# Side-chain edits in a minibinder against a bacterial putative small protein

The site on this target, a putative small protein from bacteria, poses a mixed chemical problem. Its helices and loops set acidic side chains among leucines, tyrosines and arginines, so a binder has to cover nonpolar surface while leaving charged and backbone groups with either a partner or access to water.

Target sequence: MGLTLNIPDSVIQGLRLPEGEIAQRLRTELAIALYSQGVLSLGKAAELAEKSRIMFGELVGERGIPRQYSEEDLAQDLSYARDE

Starting minibinder, 83 residues: DENEEKYTVILNLKKGTLKIINEKGEEEIISGISREKAIELYEKIGRIAIKNRTPVIGGAPSKVPLRAIVTEEDLKEILKILQ

This is the structural model for those sequences.
Amino acid sequence: MGLTLNIPDSVIQGLRLPEGEIAQRLRTELAIALYSQGVLSLGKAAELAEKSRIMFGELVGERGIPRQYSEEDLAQDLSYARDE
Amino acid sequence: DENEEKYTVILNLKKGTLKIINEKGEEEIISGISREKAIELYEKIGRIAIKNRTPVIGGAPSKVPLRAIVTEEDLKEILKILQ
């Protein structure tokens, strides 16, 4: 069962975003925030953002967000780098 | 040790460069690093970050070069790979 978060209409109307981009942008920003604060793992944050682990990792890097590196992260990143 | 000097290392796998930045912001760039050596550097820097529990920014799969903050002792170990 998922969690539903109601965002008031007045807040939505105040967003300086194209209307069709609001939902995805909110998911992405929330995922990044929770990931950067250590609340969600990379995989769970990627799931929240509706992106693959690879796509979300690219976004995290582009946003300059510090990651607490793990052995699993290093192994996956090296595998990716060697396959290029 | 809070007073230990730190260095920012920035490894660009694609360009084969390693940038080293001291606390004063002074930069040194090492170029011409083979892909094989660059991957060795990547693994070393990653293991240092894990050991020290320090964060990294960028790196594969991102197009942003791998950036980490390391100690002077760690930097010496990193540079040994390049001889």

Every structure and outcome here is predicted, and none rests on a binding measurement. Each trial edits the binder's parent sequence, meaning the best design so far, and is compared with it.

## 1. Ile39→Leu

Ile39→Leu ranks higher and is carried forward. This position in the binder's first helix rests against target Arg82 before and after the edit. Moving the side-chain branch away from the backbone may suit the helix better, but the contacts alone do not explain the gain.

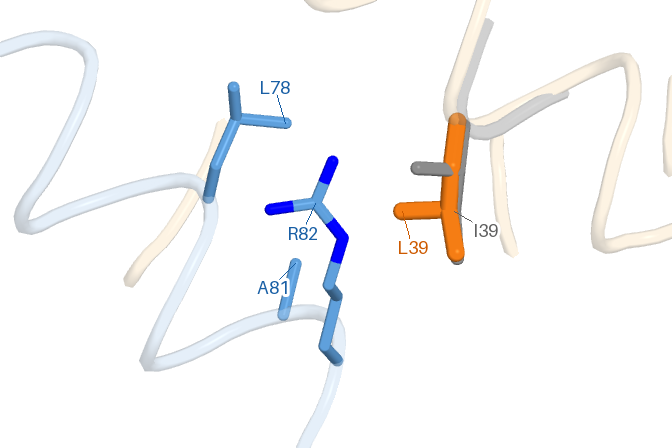
Ile39→Leu beside target Leu78, Ala81 and Arg82, with the old side chain gray, the new one orange and target residues blue. The close-ups each come from a single predicted structure, whose polar contacts are dashed; the text goes by what most predictions agree on, which may be fewer bonds.

## 2. Tyr42→Ile

Predicted binding is weaker with Tyr42→Ile, so the parent sequence stands. The tyrosine, also in the first helix, hydrogen-bonds to target Tyr69 and covers target Leu74 and Leu78. Isoleucine keeps only the Leu78 contact, and new contacts from binder Arg35 and Ala49 apparently do not make up the difference.

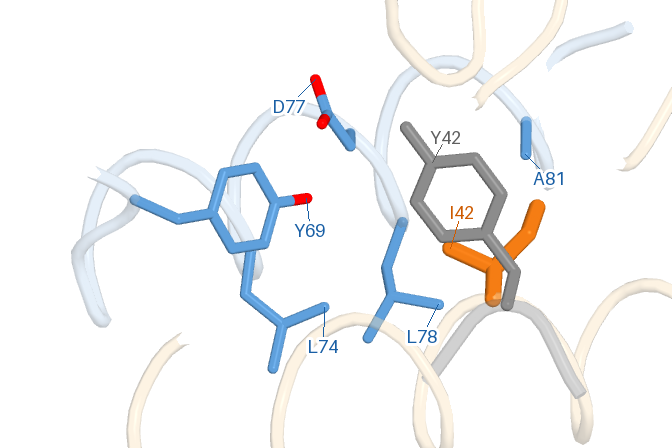
Tyr42→Ile with target Tyr69, Leu74, Asp77, Leu78 and Ala81.

## 3. Ala49→Ile

Ala49→Ile makes a far poorer predicted binder and is dropped. The helical alanine only grazes target Gln68, whereas isoleucine lies against target Tyr69. Added contact need not be favorable: the larger side chain may disturb how the helix sits against this target loop.

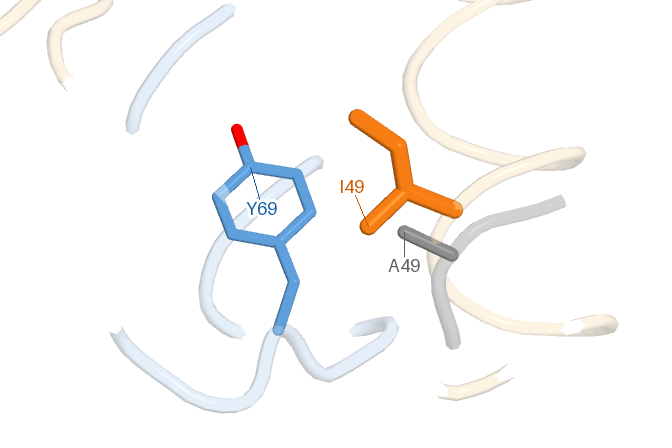
Ala49→Ile beside target Tyr69.

## 4. Ile57→Asn and Val64→Gly

Together, Ile57→Asn and Val64→Gly rank far lower, and neither is kept. In the parent sequence, these loop residues offer nonpolar surface, Ile57 to target Gly64 and Pro66, and Val64 to target Gly61 and Glu62. The edited binder cannot be placed reliably on the target. Loss of that surface is a plausible cause, though the edits cannot be separated.

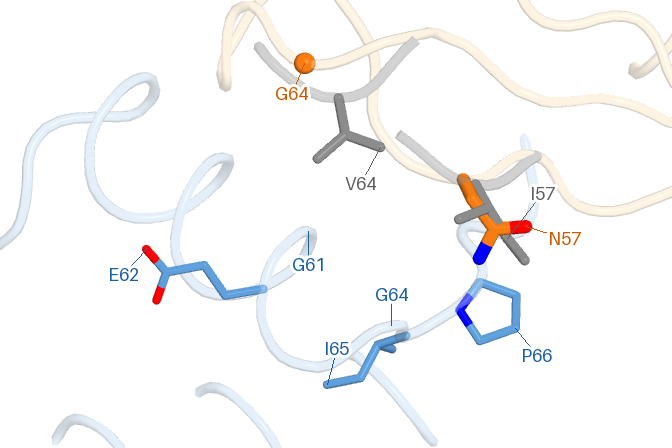
Ile57→Asn and Val64→Gly with target Gly61, Glu62, Gly64, Ile65 and Pro66.

## 5. Pro55→Asp

Pro55→Asp leaves predicted affinity about the same, and proline stays. The loop proline touches target Pro66. Aspartate keeps that contact, extends to target Arg67 and Gln68, and hydrogen-bonds to the Gln68 backbone. The cost of drawing a charge out of water, or of loosening the loop, may cancel these additions.

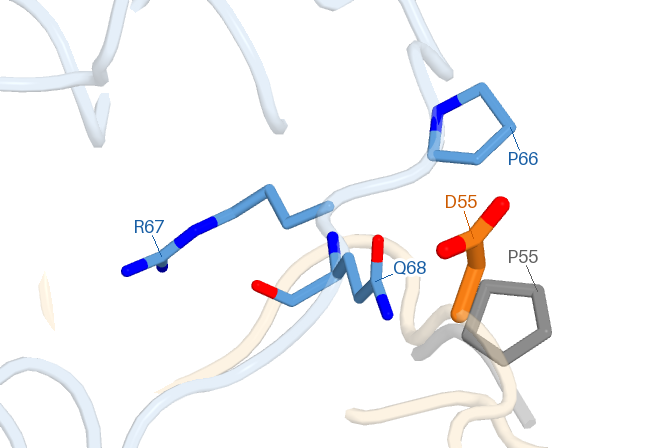
Pro55→Asp beside target Pro66, Arg67 and Gln68.

## 6. Ser62→Asn and Lys63→Trp

The pair Ser62→Asn and Lys63→Trp is expected to hurt and is not adopted. Binder Ser62 sits against target Glu58 and Gly61, while asparagine finds no lasting partner. Next along the loop, Lys63 only brushes target Glu62, while tryptophan lies on target Ile54 and Glu58. Trading a small residue's fit for aromatic bulk seems unfavorable, but either edit could be responsible.

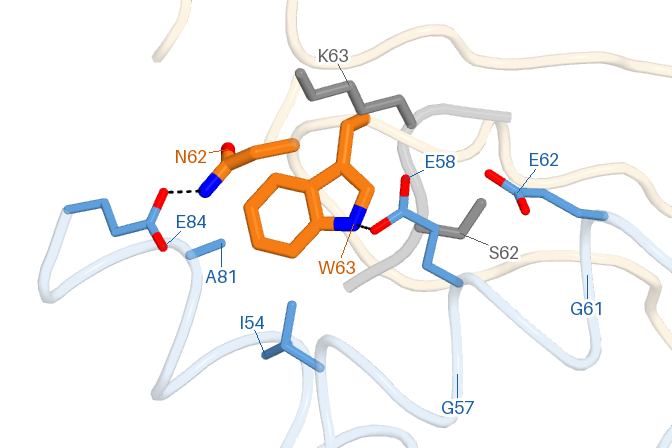
Ser62→Asn and Lys63→Trp with target residues including Ile54, Glu58, Gly61 and Glu62.

## 7. Leu39→Tyr and Pro55→Arg

With Leu39→Tyr and Pro55→Arg, the design ranks about level with the parent sequence, which is retained. Tyrosine adds target Ala81 to the existing Arg82 contact, and arginine reaches beyond target Pro66 to Arg67 and Gln68. The backbone of binder Ala60 gains a hydrogen bond to target Arg67, while binder Arg35 loses its bond to the backbone of target Ala81. The edits may each be neutral or may offset one another.

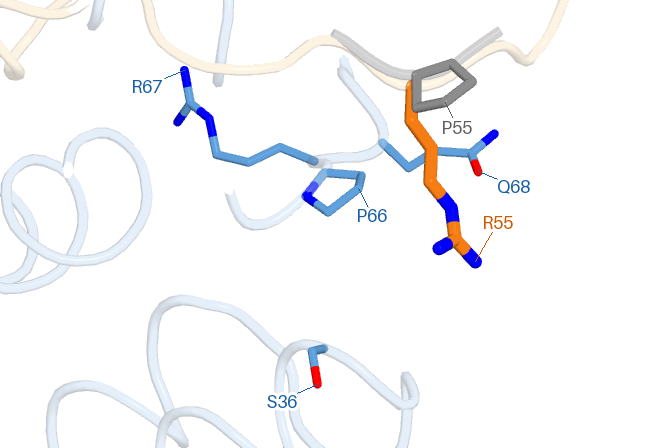
Pro55→Arg with target Ser36, Pro66, Arg67 and Gln68.

## 8. Ala49→Met

Predicted affinity is far lower with Ala49→Met, and the edit is discarded. Alanine makes only glancing contact with target Gln68, and the methionine variant gives no dependable model of the complex. Since both branched isoleucine and flexible methionine fare badly, size is the likely difficulty at this helix position.

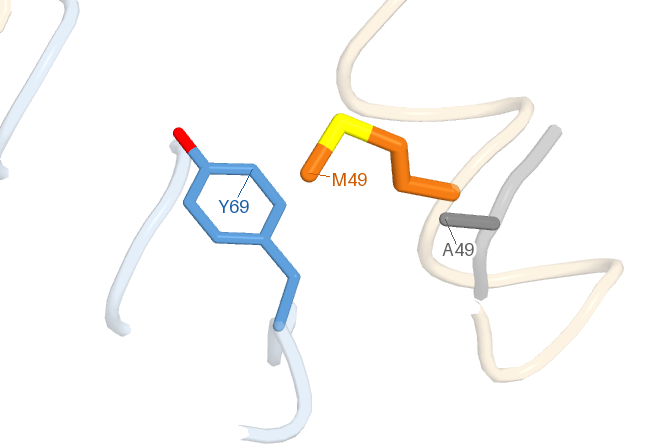
Ala49→Met beside target Tyr69.

## 9. Pro61→Leu

Pro61→Leu ranks lower and is not kept. The loop proline nestles against target Ile54, Gly57, Glu58 and Tyr80. Leucine retains Tyr80 but exchanges the others for target Leu42 and Gln76. This shifted nonpolar contact apparently does not replace proline's fit or its restraint on the loop.

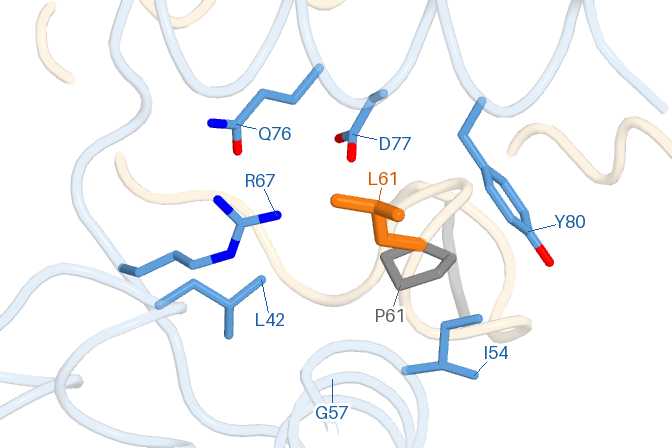
Pro61→Leu with target residues including Leu42, Ile54, Gly57, Gln76 and Tyr80.

## 10. Leu39→Ala and Lys63→Glu

Combining Leu39→Ala with Lys63→Glu makes predicted binding much weaker, so both are dropped. Alanine gives up leucine's contact with target Arg82 and scarcely reaches target Leu78. Binder position 63 stays marginal, now near target Glu58 instead of Glu62. Lost helix packing and an added negative charge beside an acidic surface could both contribute.

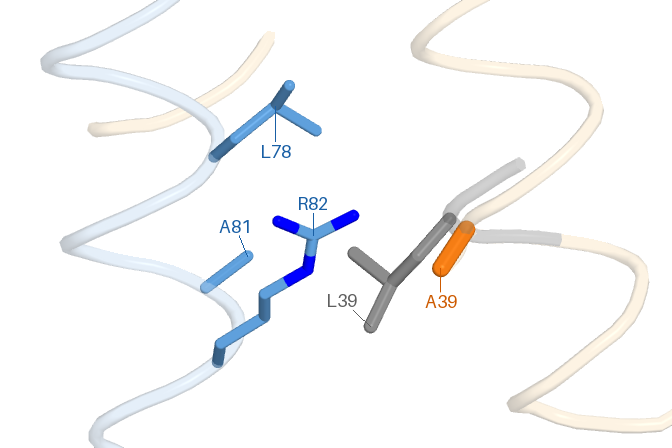
Leu39→Ala beside target Leu78, Ala81 and Arg82.

## 11. Tyr42→Ile and Pro61→Arg

Tyr42→Ile with Pro61→Arg gives a better predicted binder, and both edits enter the parent sequence. Isoleucine again keeps target Leu78 while losing Tyr69 and Leu74. Arginine retains proline's contacts with target Glu58 and Tyr80 and forms salt bridges with target Glu58, Asp73 and Asp77, despite the like charge of target Arg67 nearby.

The binder backbone at positions 60 and 61 also hydrogen-bonds to target Asp77, and binder Leu13 now meets target Tyr80 and Ala81. Because Tyr42→Ile alone ranks lower, the gain probably comes from arginine complementing the acidic patch, although the edits may interact.

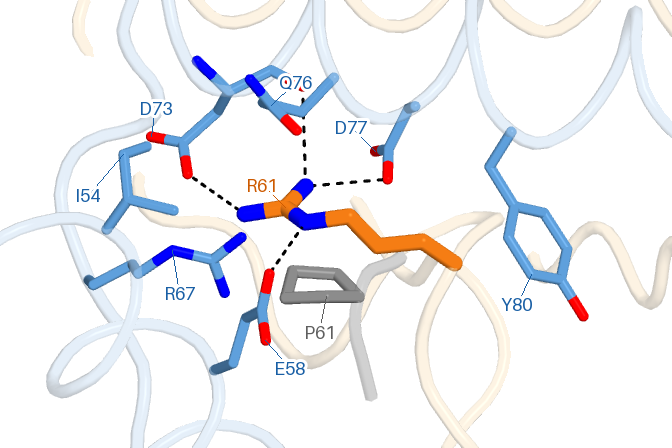
Pro61→Arg with target residues including Glu58, Arg67, Asp73, Asp77 and Tyr80.

## 12. Ala49→Lys and Gly59→Lys

The design with Ala49→Lys and Gly59→Lys ranks far lower and is set aside. Both original residues hardly touch the target. On the helix, Lys49 presses against target Tyr69, while in the loop Lys59 only skims target Gly61 and Glu62. The binder shifts, gaining a backbone hydrogen bond from its Thr54 to target Tyr69 but losing those from its Gly58 to target Arg67 and its Ala60 to target Asp77. The result fits a size limit at position 49, without isolating that edit.

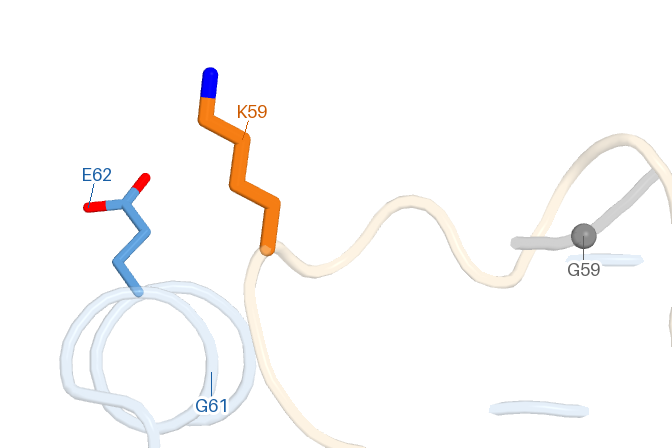
Gly59→Lys near target Gly61 and Glu62, with the old binder laid onto the new pose.

## 13. Gly59→Ser

Predicted affinity is higher with Gly59→Ser, which is carried forward. Glycine lies at the fringe of target Asp77, and serine only lightly touches target Arg67 and Asp77. Binder Arg61 and Val64 even lose some packing, so the contacts do not explain the gain. Serine may help by making the loop less flexible.

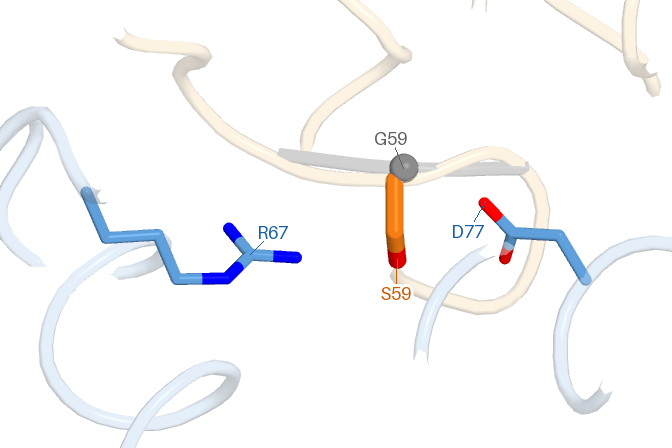
Gly59→Ser beside target Arg67 and Asp77.

## 14. Val64→Leu

Val64→Leu is expected to hurt greatly, and valine stays. In the current parent sequence, this loop valine only just reaches target Gly61 and Glu62. Leucine makes fuller contact with Glu62, and binder Ala49 now meets target Tyr69. The longer nonpolar side chain may displace the loop or shield an acidic group from water.

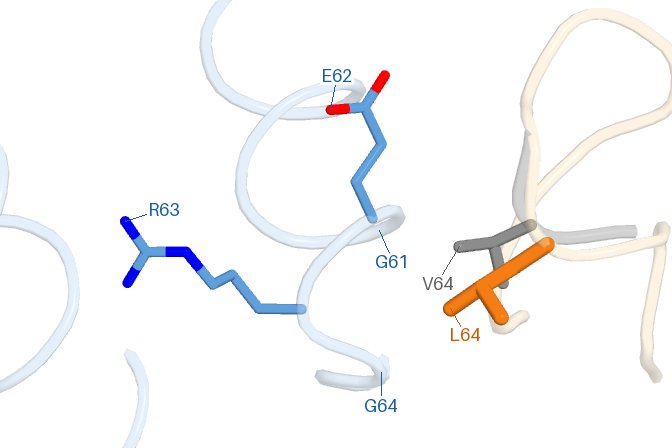
Val64→Leu with target Gly61, Glu62, Arg63 and Gly64.

## 15. Arg61→Pro

The reversion Arg61→Pro yields a much poorer predicted binder, so arginine remains. Proline touches only target Tyr80, and the salt bridges to target Glu58, Asp73 and Asp77 disappear, as does the hydrogen bond from binder Ala60 to Asp77. This single edit isolates arginine's value in the parent sequence and suggests that its charge pairing anchors the surrounding loop.

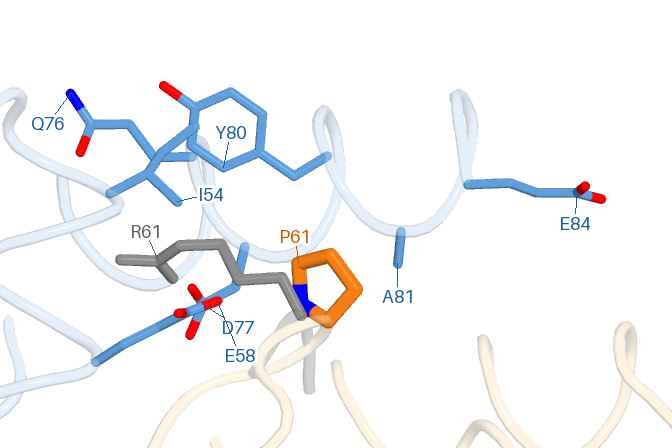
Arg61→Pro with target residues including Ile54, Glu58, Gln76, Asp77 and Tyr80.

## 16. Val56→Lys

Val56→Lys leads to far weaker predicted binding and is rejected. The loop valine pairs its backbone with that of target Arg67 and leans on target Tyr69. Lysine preserves both contacts and reaches target Asp73, but brings positive charge close to Arg67. Binder Ile57 loses its hold on target Gly64 and Pro66, and binder Gly58 its hydrogen bond to Arg67, suggesting that repulsion or extra length unseats this segment.

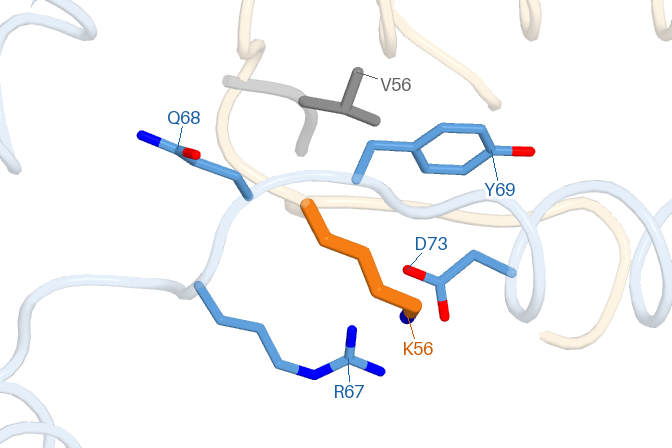
Val56→Lys with target Arg67, Gln68, Tyr69 and Asp73, the old binder laid onto the new pose.

## 17. Arg35→Lys

Arg35→Lys leaves the ranking essentially unchanged and is not adopted. From the first helix, arginine hydrogen-bonds to the backbone of target Ala81 and Glu84. Lysine bonds to the backbone of target Arg82 and Glu84, while binder Glu43 loses contact with target Leu78. Either long, positive side chain seems able to serve the carbonyl groups at the target's C-terminal end.

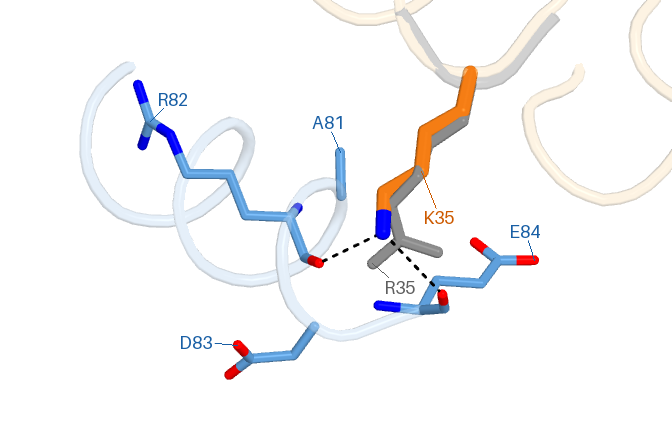
Arg35→Lys beside target Ala81, Arg82, Asp83 and Glu84.

## The final design and what the target wants

The best design, from trial 13, carries Ile39→Leu, Tyr42→Ile, Gly59→Ser and Pro61→Arg. It ranks far higher than the start, and its interface is predicted with confidence.

Final sequence: DENEEKYTVILNLKKGTLKIINEKGEEEIISGISREKALELIEKIGRIAIKNRTPVIGSARSKVPLRAIVTEEDLKEILKILQ

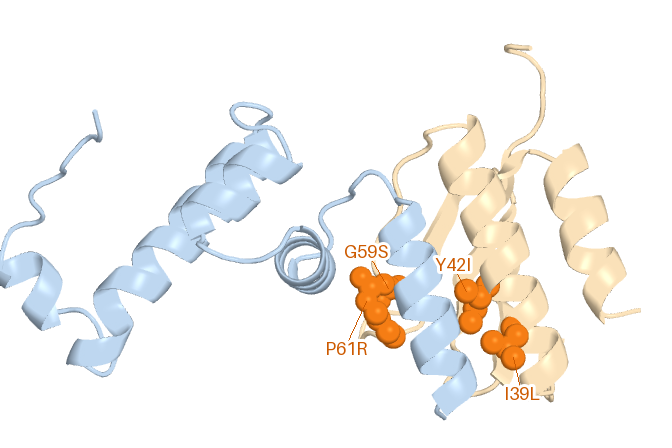
The whole final complex, with the target pale blue, the binder pale orange and side chains that differ from the start as orange spheres.

In the binder's loop, the predictions favor arginine at position 61, facing target Glu58, Asp73 and Asp77, and serine over glycine at 59. They also favor keeping nonpolar Val56, Ile57 and Val64, although position 57 is tested only in a pair. Backbone hydrogen bonds to target Arg67 and Asp77 complete this part of the interface, while binder position 55 appears tolerant.

Along the binder's helix, the predictions favor leucine at 39 against target Ala81 and Arg82, a small alanine at 49, and either arginine or lysine at 35. Isoleucine at 42 covers target Leu78 but is supported only alongside binder Arg61. Binder Arg47 pairs with target Glu71, and binder Ile50 covers target Tyr69 and Leu74, though neither is tested by an edit.

The predictions disfavor bulk at binder position 49, lysine at 56, leucine at 64, and proline or leucine at 61. Several larger side chains add contacts yet rank lower, so matching charge and preserving the loop's fit appear to matter more here than simply touching more of the target.